Q: The target is a SnoaL-like domain-containing protein from Nocardia.

Target sequence: MDRVTFEDYLTRHNAGDYRGLAETYFHAEIDIEVSGGVVAHGRDAALTWLATAATQVASTLFAYDLEFDPNGLEVWADLYEWAESRDAGESPFTGPMHPGQIRLTPLRAHYILRGGRFGCIVVERADGPVEIDKPDPTGRENTSVTAPGSARRWSSARNTARTEP

Starting minibinder sequence: SEEEELEENVKKIKEKAGEIFEKVDKIIKELKGLGLSLKEYLFMYFQALAENGIVDSFPNKEVKREVMPELIEKMLERALKAYKQ

In silico complex, binder last:
């Protein structure tokens, strides 16, 4: 898999084209893990999981580093998830959200190909989320982007397990 | 030293990023009344970094992972300011 193809996958995700991305990029036997837990087994379960989450939380992924295996069988992605919740719901990658909540979360994702499609996706949060308060219509100045805990840094030691060259 | 060279490279990357952010700020001011969402303002800064090769200019992945959060914070601060206008 090359950069142009992976960016198309992200574009489909960000546009909410979950059927298109599942049919094009997911192996029939895909496994998706988030934060150490299996969230989907199989293409239909993965599609259902993404589409169900999207009814409550709009999830957008921004990639800032993509590393491709020389044989084209693996992709390591450093991402941010921008999550917006219209109602109380659950982000597919970062968990429960309150109505009107906006959250920007650094993620690390590992994609393993099988038969030219994603056969395994492992997603982990690098640090805690950054909570973003929408500006109050009254013009309050204390709008903050600071997260509970430090969400501003990724630990170098945490990315050495499976993403080392 | 390798440490001094690394610090100088990171400093230059941050300076170039700041210059790019200022260009985006000017575009936003010139396009008064865009009515963009906060996410869309953030994306303008993010895309400008990518288009100007900043993301690819880091000496290695570990440095990129440590510095990018700082750049993201600055982009968010600017996007919030733009959104409040």
């Amino acid at each position: 898999m090359d950069r142009v193809t992976f960016e198309d996958y992200l574009t489909r995700h960000n546009a909410g084209d979950y059927r298109g991305l599942a049919e094009t990029y997911f192996h029939a036997e895909i496994d998706i893990e988030v934060s150490g837990g299996v969230v989907a087994h199989g293409r239909d379960a993965a599609l259902t999981w993404l589409a169900t989450a999207a009814t409550q939380v709009a999830s957008t992924l921004f990639a800032y580093d993509l590393e491709f295996d020389p044989n084209g069988l693996e992709v390591w992605a450093d991402l941010y998830e921008w999550a917006e919740s219209r109602d109380a719901g659950e982000s597919p990658f970062t968990g429960p959200m309150h109505p009107g909540q906006i959250r920007l979360t650094p993620l690390r994702a590992h994609y393993i190909l099988r038969g030219g499609r994603f056969g395994c996706i492992v997603v982990e949060r690098a640090d805690g989320p950054v909570e973003i308060d929408k500006p109050d219509p009254t013009g309050r100045e204390n709008t903050s982007v600071t997260a509970p805990g430090s969400a501003r840094r990724w630990s170098s030691a945490r990315n050495t397990a499976r993403t080392e060259p | 030293s390798e440490e001094e060279e690394l610090e100088e490279n990171v400093k230059k990357i941050k300076e170039k990023a700041g210059e790019i952010f200022e260009k985006v700020d000017k575009i936003i001011k010139e396009l008064k009344g865009l009515g963009l969402s906060l996410k869309e303002y953030l994306f303008m800064y993010f895309q400008a970094l990518a288009e100007n090769g900043i993301v690819d200019s880091f000496p290695n992945k570990e440095v990129k992972r440590e510095v990018m959060p700082e750049l993201i914070e600055k982009m968010l601060e600017r996007a919030l300011k733009a959104y409040k206008q």

Every structure and binding effect discussed here is computed rather than measured.

What do the binder mutations E66D and L76K do?

A: Predicted binding is greatly reduced. In the binder's helix 3, L76 rests against target L104, I132 and V145. K76 instead hydrogen-bonds to the backbone of target E131, and the binder sits differently. Position 66 goes from marginal contact to nothing steady. Placing a charge on a hydrophobic patch is a plausible cause, though the two mutations are not separated.

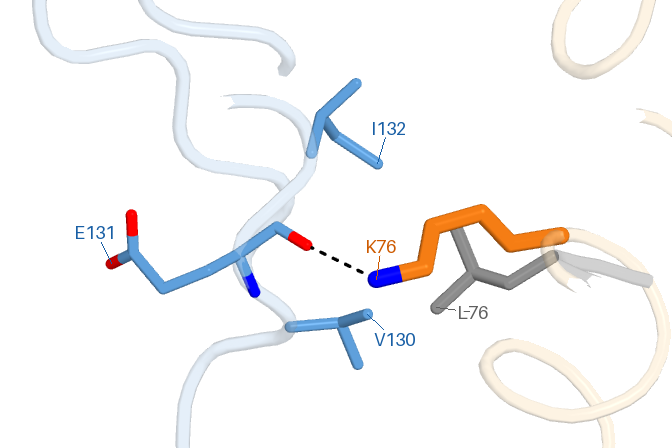
L76K near target V130, E131 and I132, with the old binder overlaid on the new pose, the old side chain gray, the new one orange and target residues blue. These views use one predicted model apiece and draw its polar contacts as dashes; the text follows the consensus of the predictions, so the two can differ.

Q: With the starting design still the baseline, what about K61E, R65Y and M68Y?

A: This candidate is a much poorer predicted binder, with no reliable placement on the target. In the baseline, binder K61 and R65 form salt bridges with target E67 and D78, while M68 lies against target Y64. Reversing one positive charge and removing another probably spoils helix 3's match to this acidic surface.

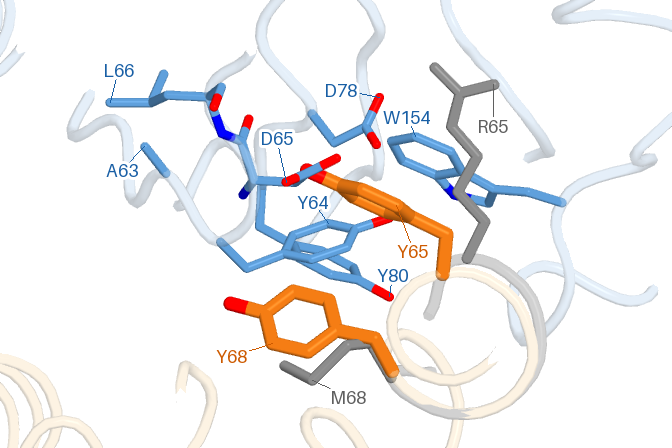
R65Y and M68Y overlaid on the baseline pose, near target Y64, D65 and D78.

Q: How do K39N, R65K and E73L fare?

A: They are predicted to impair binding severely. Binder K39, in helix 2, normally hydrogen-bonds to target T60 and lies along target W82, which a shorter asparagine may not reach. R65K keeps the charge facing target D78, and binder E73 has no stable contact to lose. The new pose is too uncertain to assign blame.

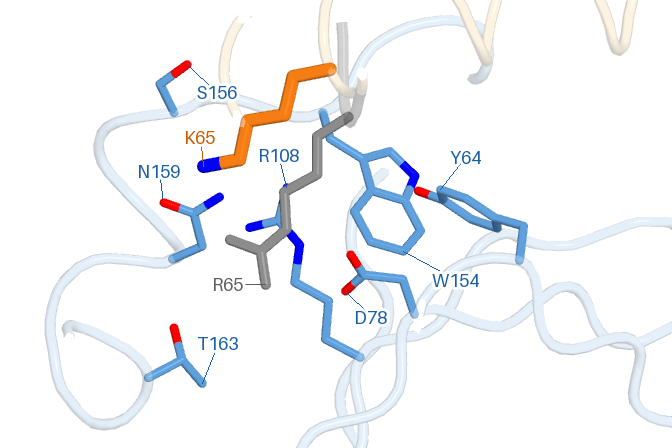
R65K overlaid on the baseline pose, near target Y64, D78 and R108.

Q: And M68Q with E73A?

A: Predicted binding is sharply reduced, and no convincing pose emerges. Of the two original binder residues, only M68 has a steady partner, target Y64. Glutamine is similar in length but polar, so it may cover that aromatic ring less well.

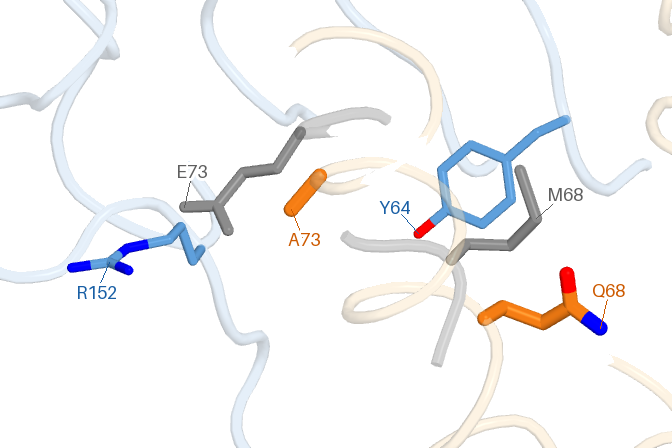
M68Q and E73A overlaid on the baseline pose, with target Y64 and R152.

Q: What happens with L38V, K64D and M68F?

A: The candidate is a far poorer predicted binder, and its contacts cannot be read reliably. Binder K64 originally touches target Y64 and pairs with target D65, so aspartate could turn attraction into repulsion. The other mutations shorten the side chain on target W82 and put a rigid ring beside target Y64, and either may contribute.

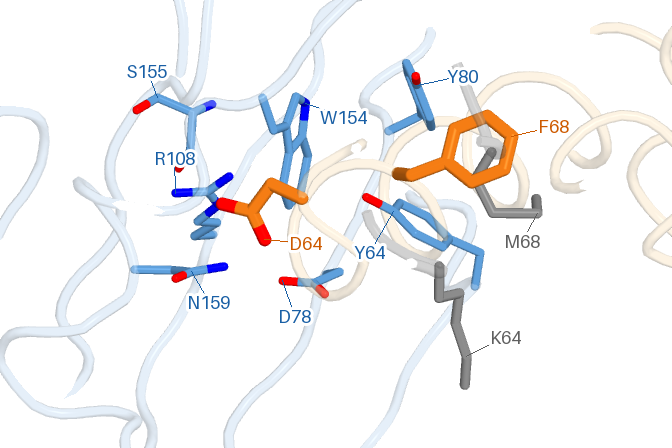
K64D and M68F overlaid on the baseline pose, near target Y64, D78 and Y80.

Q: What does R65K do alongside E73K?

A: The pair is predicted to impair binding strongly. Binder R65 bridges to target D78, despite the like charge of target R108 nearby. The candidate adopts a different pose in which neither lysine holds a contact. Why the binder moves is not evident from the contacts.

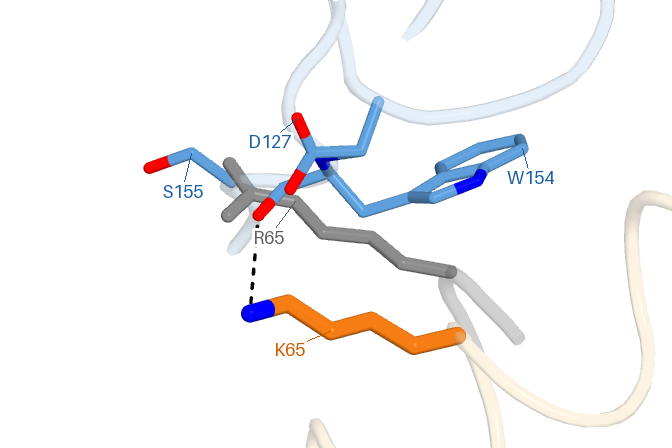
R65K near target D127, W154 and S155, with the old binder overlaid on the new pose.

Q: How about L34E, V55F and K74E?

A: Predicted binding is greatly reduced, with no dependable pose. V55, in a binder loop, leans on target Y64, while binder L34 and K74 have no lasting target contact. The larger ring might fit badly here, or the added negative charge might disfavor an already acidic target. This candidate cannot distinguish those explanations.

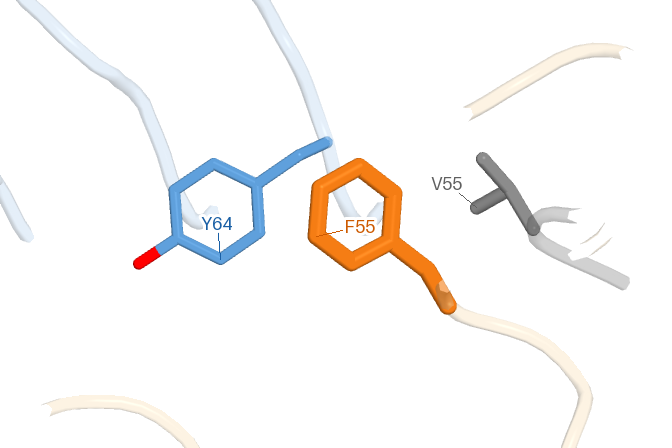
V55F beside target Y64.

Q: What comes of M68G and L80F?

A: They make a much poorer predicted binder whose placement is unresolved. Glycine removes the side chain covering target Y64 and may loosen helix 3. Binder L80 originally meets target P135, T143 and V145, and whether phenylalanine fits there is unclear.

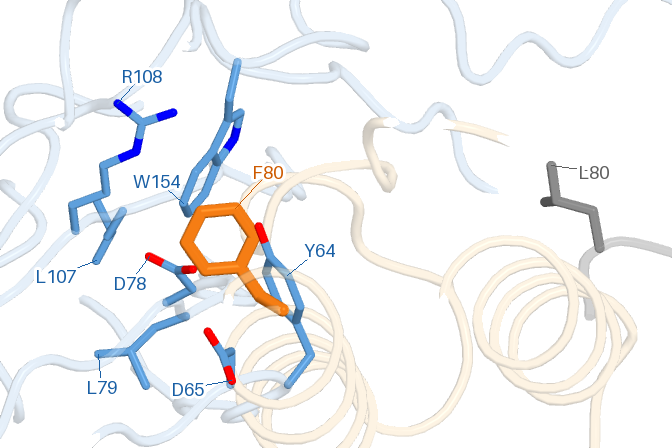
L80F overlaid on the baseline pose, with target residues including L79, L107 and R108.

Q: And L38W, F43Y and L76V?

A: Together they are predicted to impair binding heavily, leaving no trustworthy pose. All three alter hydrophobic contacts: binder L38 on target W82, F43 on target F62, and L76 on the patch around target L104. Extra bulk, an added hydroxyl or a shorter reach could each disturb that fit.

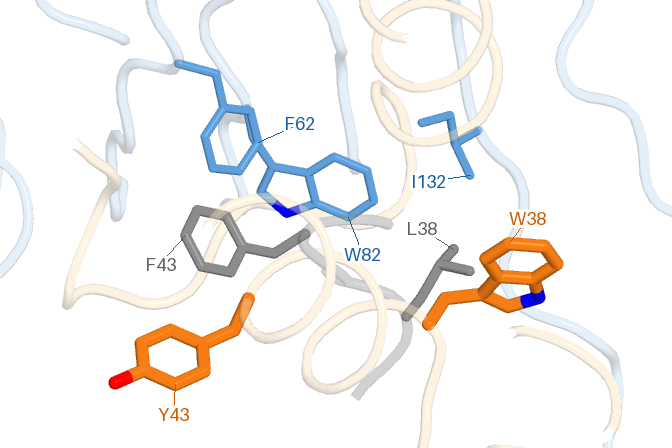
F43Y and L38W overlaid on the baseline pose, with target F62, W82 and I132.

Q: What is the effect of K64R, I72K and L76Y?

A: Predicted binding is again greatly reduced, and the new contacts are uncertain. Arginine preserves the charge near target D65. However, I72K puts a charge where isoleucine meets target Y80, and L76Y brings a bigger, more polar group toward target L104. Those two seem the likelier problems.

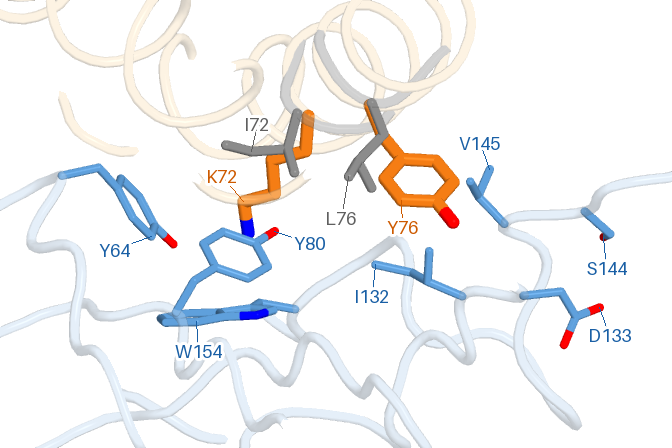
L76Y and I72K overlaid on the baseline pose, near target Y80, I132 and V145.

Q: How do M68V, E70M and L80Q compare?

A: Predicted binding is essentially unchanged, so the baseline stays. Binder V68 still meets target Y64, position 70 remains without a steady partner, and Q80 gives up leucine's contacts around target P135. As the pose shifts, binder K64 gains a salt bridge to target D78 while K61 loses its bridge to target E67. Neither M68 nor L80 appears indispensable, though gains may be offsetting losses.

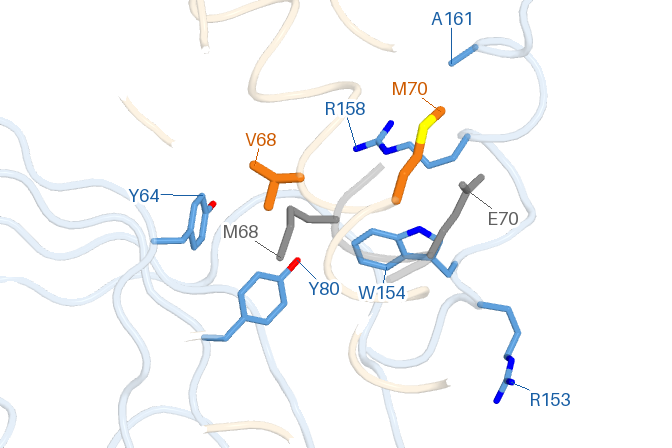
M68V and E70M with target Y64, Y80, R153 and W154.

Q: What about E62M, K64Q and E73F?

A: This is a poorer predicted binder. Binder Q64 stays against target Y64 and D65, but replaces the salt bridge with hydrogen bonds to target D65 and D78. Binder F73 picks up target V145 and A147, while position 62 remains unengaged. The lost charge pairing may outweigh the added hydrophobic contact.

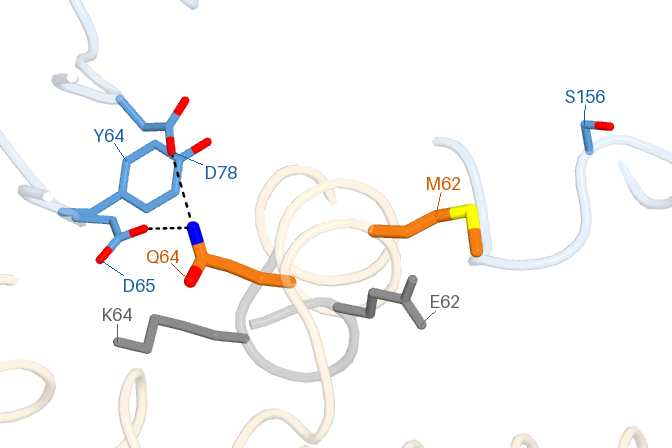
K64Q and E62M with target Y64, D65 and D78.

Q: What do F46L and I72A do?

A: They are predicted to impair binding. F46, in the binder's helix 2, spans target F62, A63 and Y64, whereas leucine reaches only F62. Binder A72 keeps isoleucine's contact with target Y80, though the pose shifts and L76 loses target V145. Reduced coverage of the aromatic surface is a reasonable explanation.

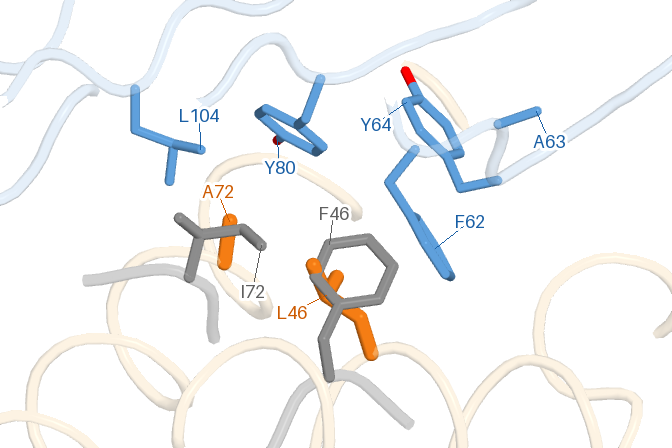
F46L and I72A with target F62, A63, Y64 and Y80.

Q: And K39H with K61H?

A: Predicted binding is severely reduced, without a well-defined pose. Histidine is shorter than lysine and mostly neutral. It probably reproduces neither binder K39's fit against target T60 and W82 nor K61's salt bridge to target E67.

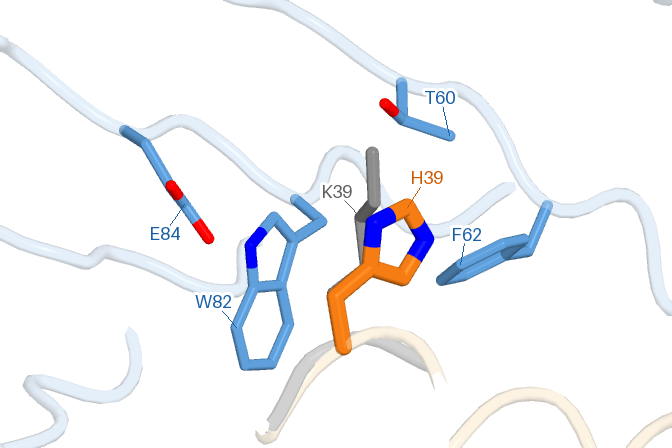
K39H overlaid on the baseline pose, near target T60, F62, W82 and E84.

Q: How do L42F, F46W and R65K fare?

A: Predicted binding is greatly improved, and this candidate becomes the baseline. Binder F42 keeps leucine's contacts with target F62 and W82 and also reaches L104. Binder W46 covers target F62, A63 and Y64 with a larger ring system. K65 retains the bridge to target D78 without arginine's close approach to target R108. In the shifted pose, binder F43 also meets target T60 and W82.

Fuller aromatic packing and less repulsion could both help. However, R65K also appears in two much poorer candidates, and no mutation here is isolated.

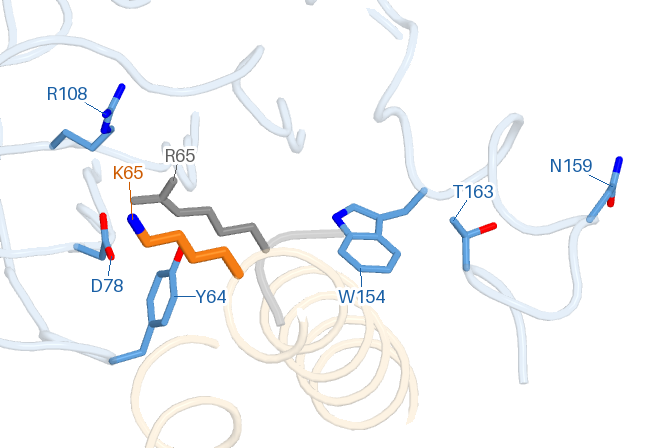
R65K with target Y64, D78 and R108.

Q: On that baseline, what do V55F and L80I do?

A: They give a better predicted binder, and both are carried forward. Binder F55 lies against target Y64, as valine does, while position 80 goes from grazing target I132 and P135 to no stable contact. The pose adjusts so that binder W46 and M68 reach target Y80 and K64 pairs with target D78. Binder F43 loses target T60 and W82, and K61 loses a bridge to target D65.

Ring-to-ring contact may favor F55. Its earlier appearance in a much poorer candidate suggests that accompanying mutations matter.

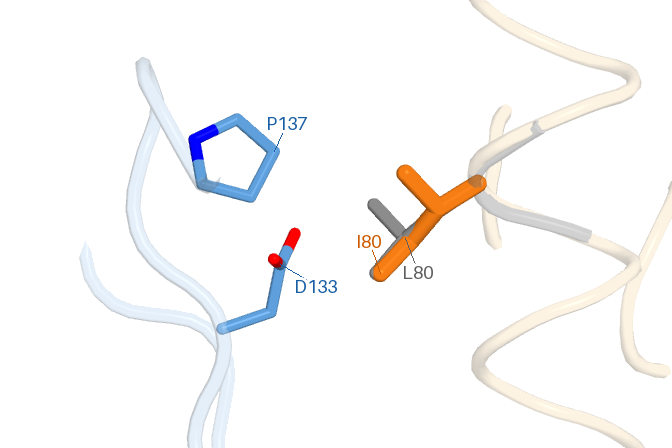
L80I near target D133 and P137, with the old binder overlaid on the new pose.

Q: What happens with Y41I, A50K and I72A?

A: Predicted binding is about unchanged, and the mutations are not kept. Binder position 41 has no steady contact either way. K50 adds a salt bridge to target E7, while A72 keeps target Y80 but loses L104. Other salt bridges rearrange as the pose shifts, so gains and losses may cancel. Tolerance of I72A here hints that F46L is the costlier half of that earlier pair.

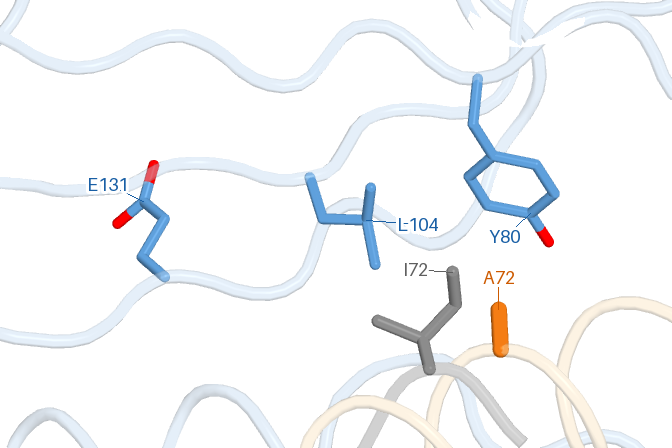
I72A with target Y80, L104 and E131.

Q: And L38H, F58L and K84P?

A: They are predicted to impair binding, so the baseline stands. Binder H38 retains target W82 and adds I102. Positions 58 and 84 lose faint contacts with target Y64 and with target P137 and T138, respectively. Binder K64 also loses its bridge to target D78, while K61 gains bridges to target D65 and D78. Histidine's polarity or proline's effect on the helix end could matter, but the contacts give no clear cause.

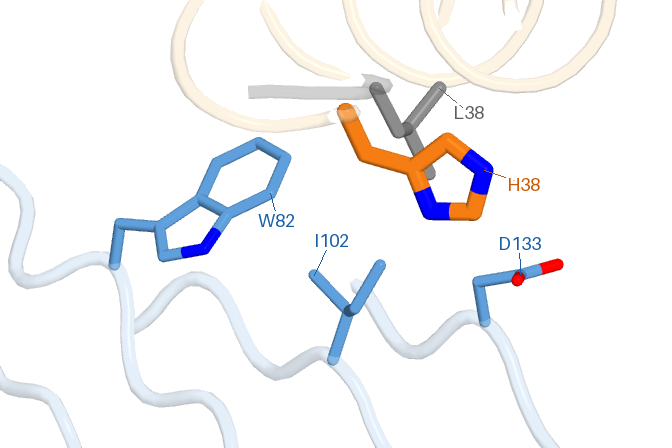
L38H with target W82, I102 and D133.

Q: Which design comes out best overall?

A: The one carrying L42F, F46W, V55F, R65K and L80I. It is a far better predicted binder than the start, with a confidently modelled interface.

Final sequence: SEEEELEENVKKIKEKAGEIFEKVDKIIKELKGLGLSLKEYFFMYWQALAENGIFDSFPNKEVKKEVMPELIEKMLERAIKAYKQ

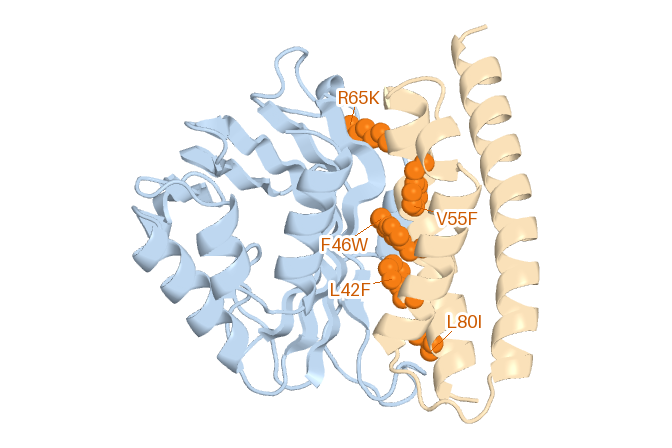
The final complex, with the target pale blue, the binder pale orange and side chains that differ from the start as orange spheres.

Q: What does this target want from a binder?

A: The predictions favor broad hydrophobic coverage of target F62, Y64, Y80, W82 and L104. The binder supplies aromatic rings at 42, 43 and 46 in helix 2 and at loop position 55, supported by nonpolar L38, M68, I72 and L76. Valine at 68 and alanine at 72 are tolerated in some combinations, and position 80 needs no steady contact.

Around that core, they favor binder K39 against target T60 and W82, and positive charges facing the acidic residues. In the final model, binder K64 pairs with target D65 and D78, and K65 with target D127. Binder E73 also pairs with target R152, and P69 rests on target P129.

They disfavor shrinking binder position 46, replacing the lysines at 39 and 64, and putting polar or charged groups at 68, 72 or 76. Because every candidate combines mutations, these preferences are inferred from patterns rather than from isolated changes.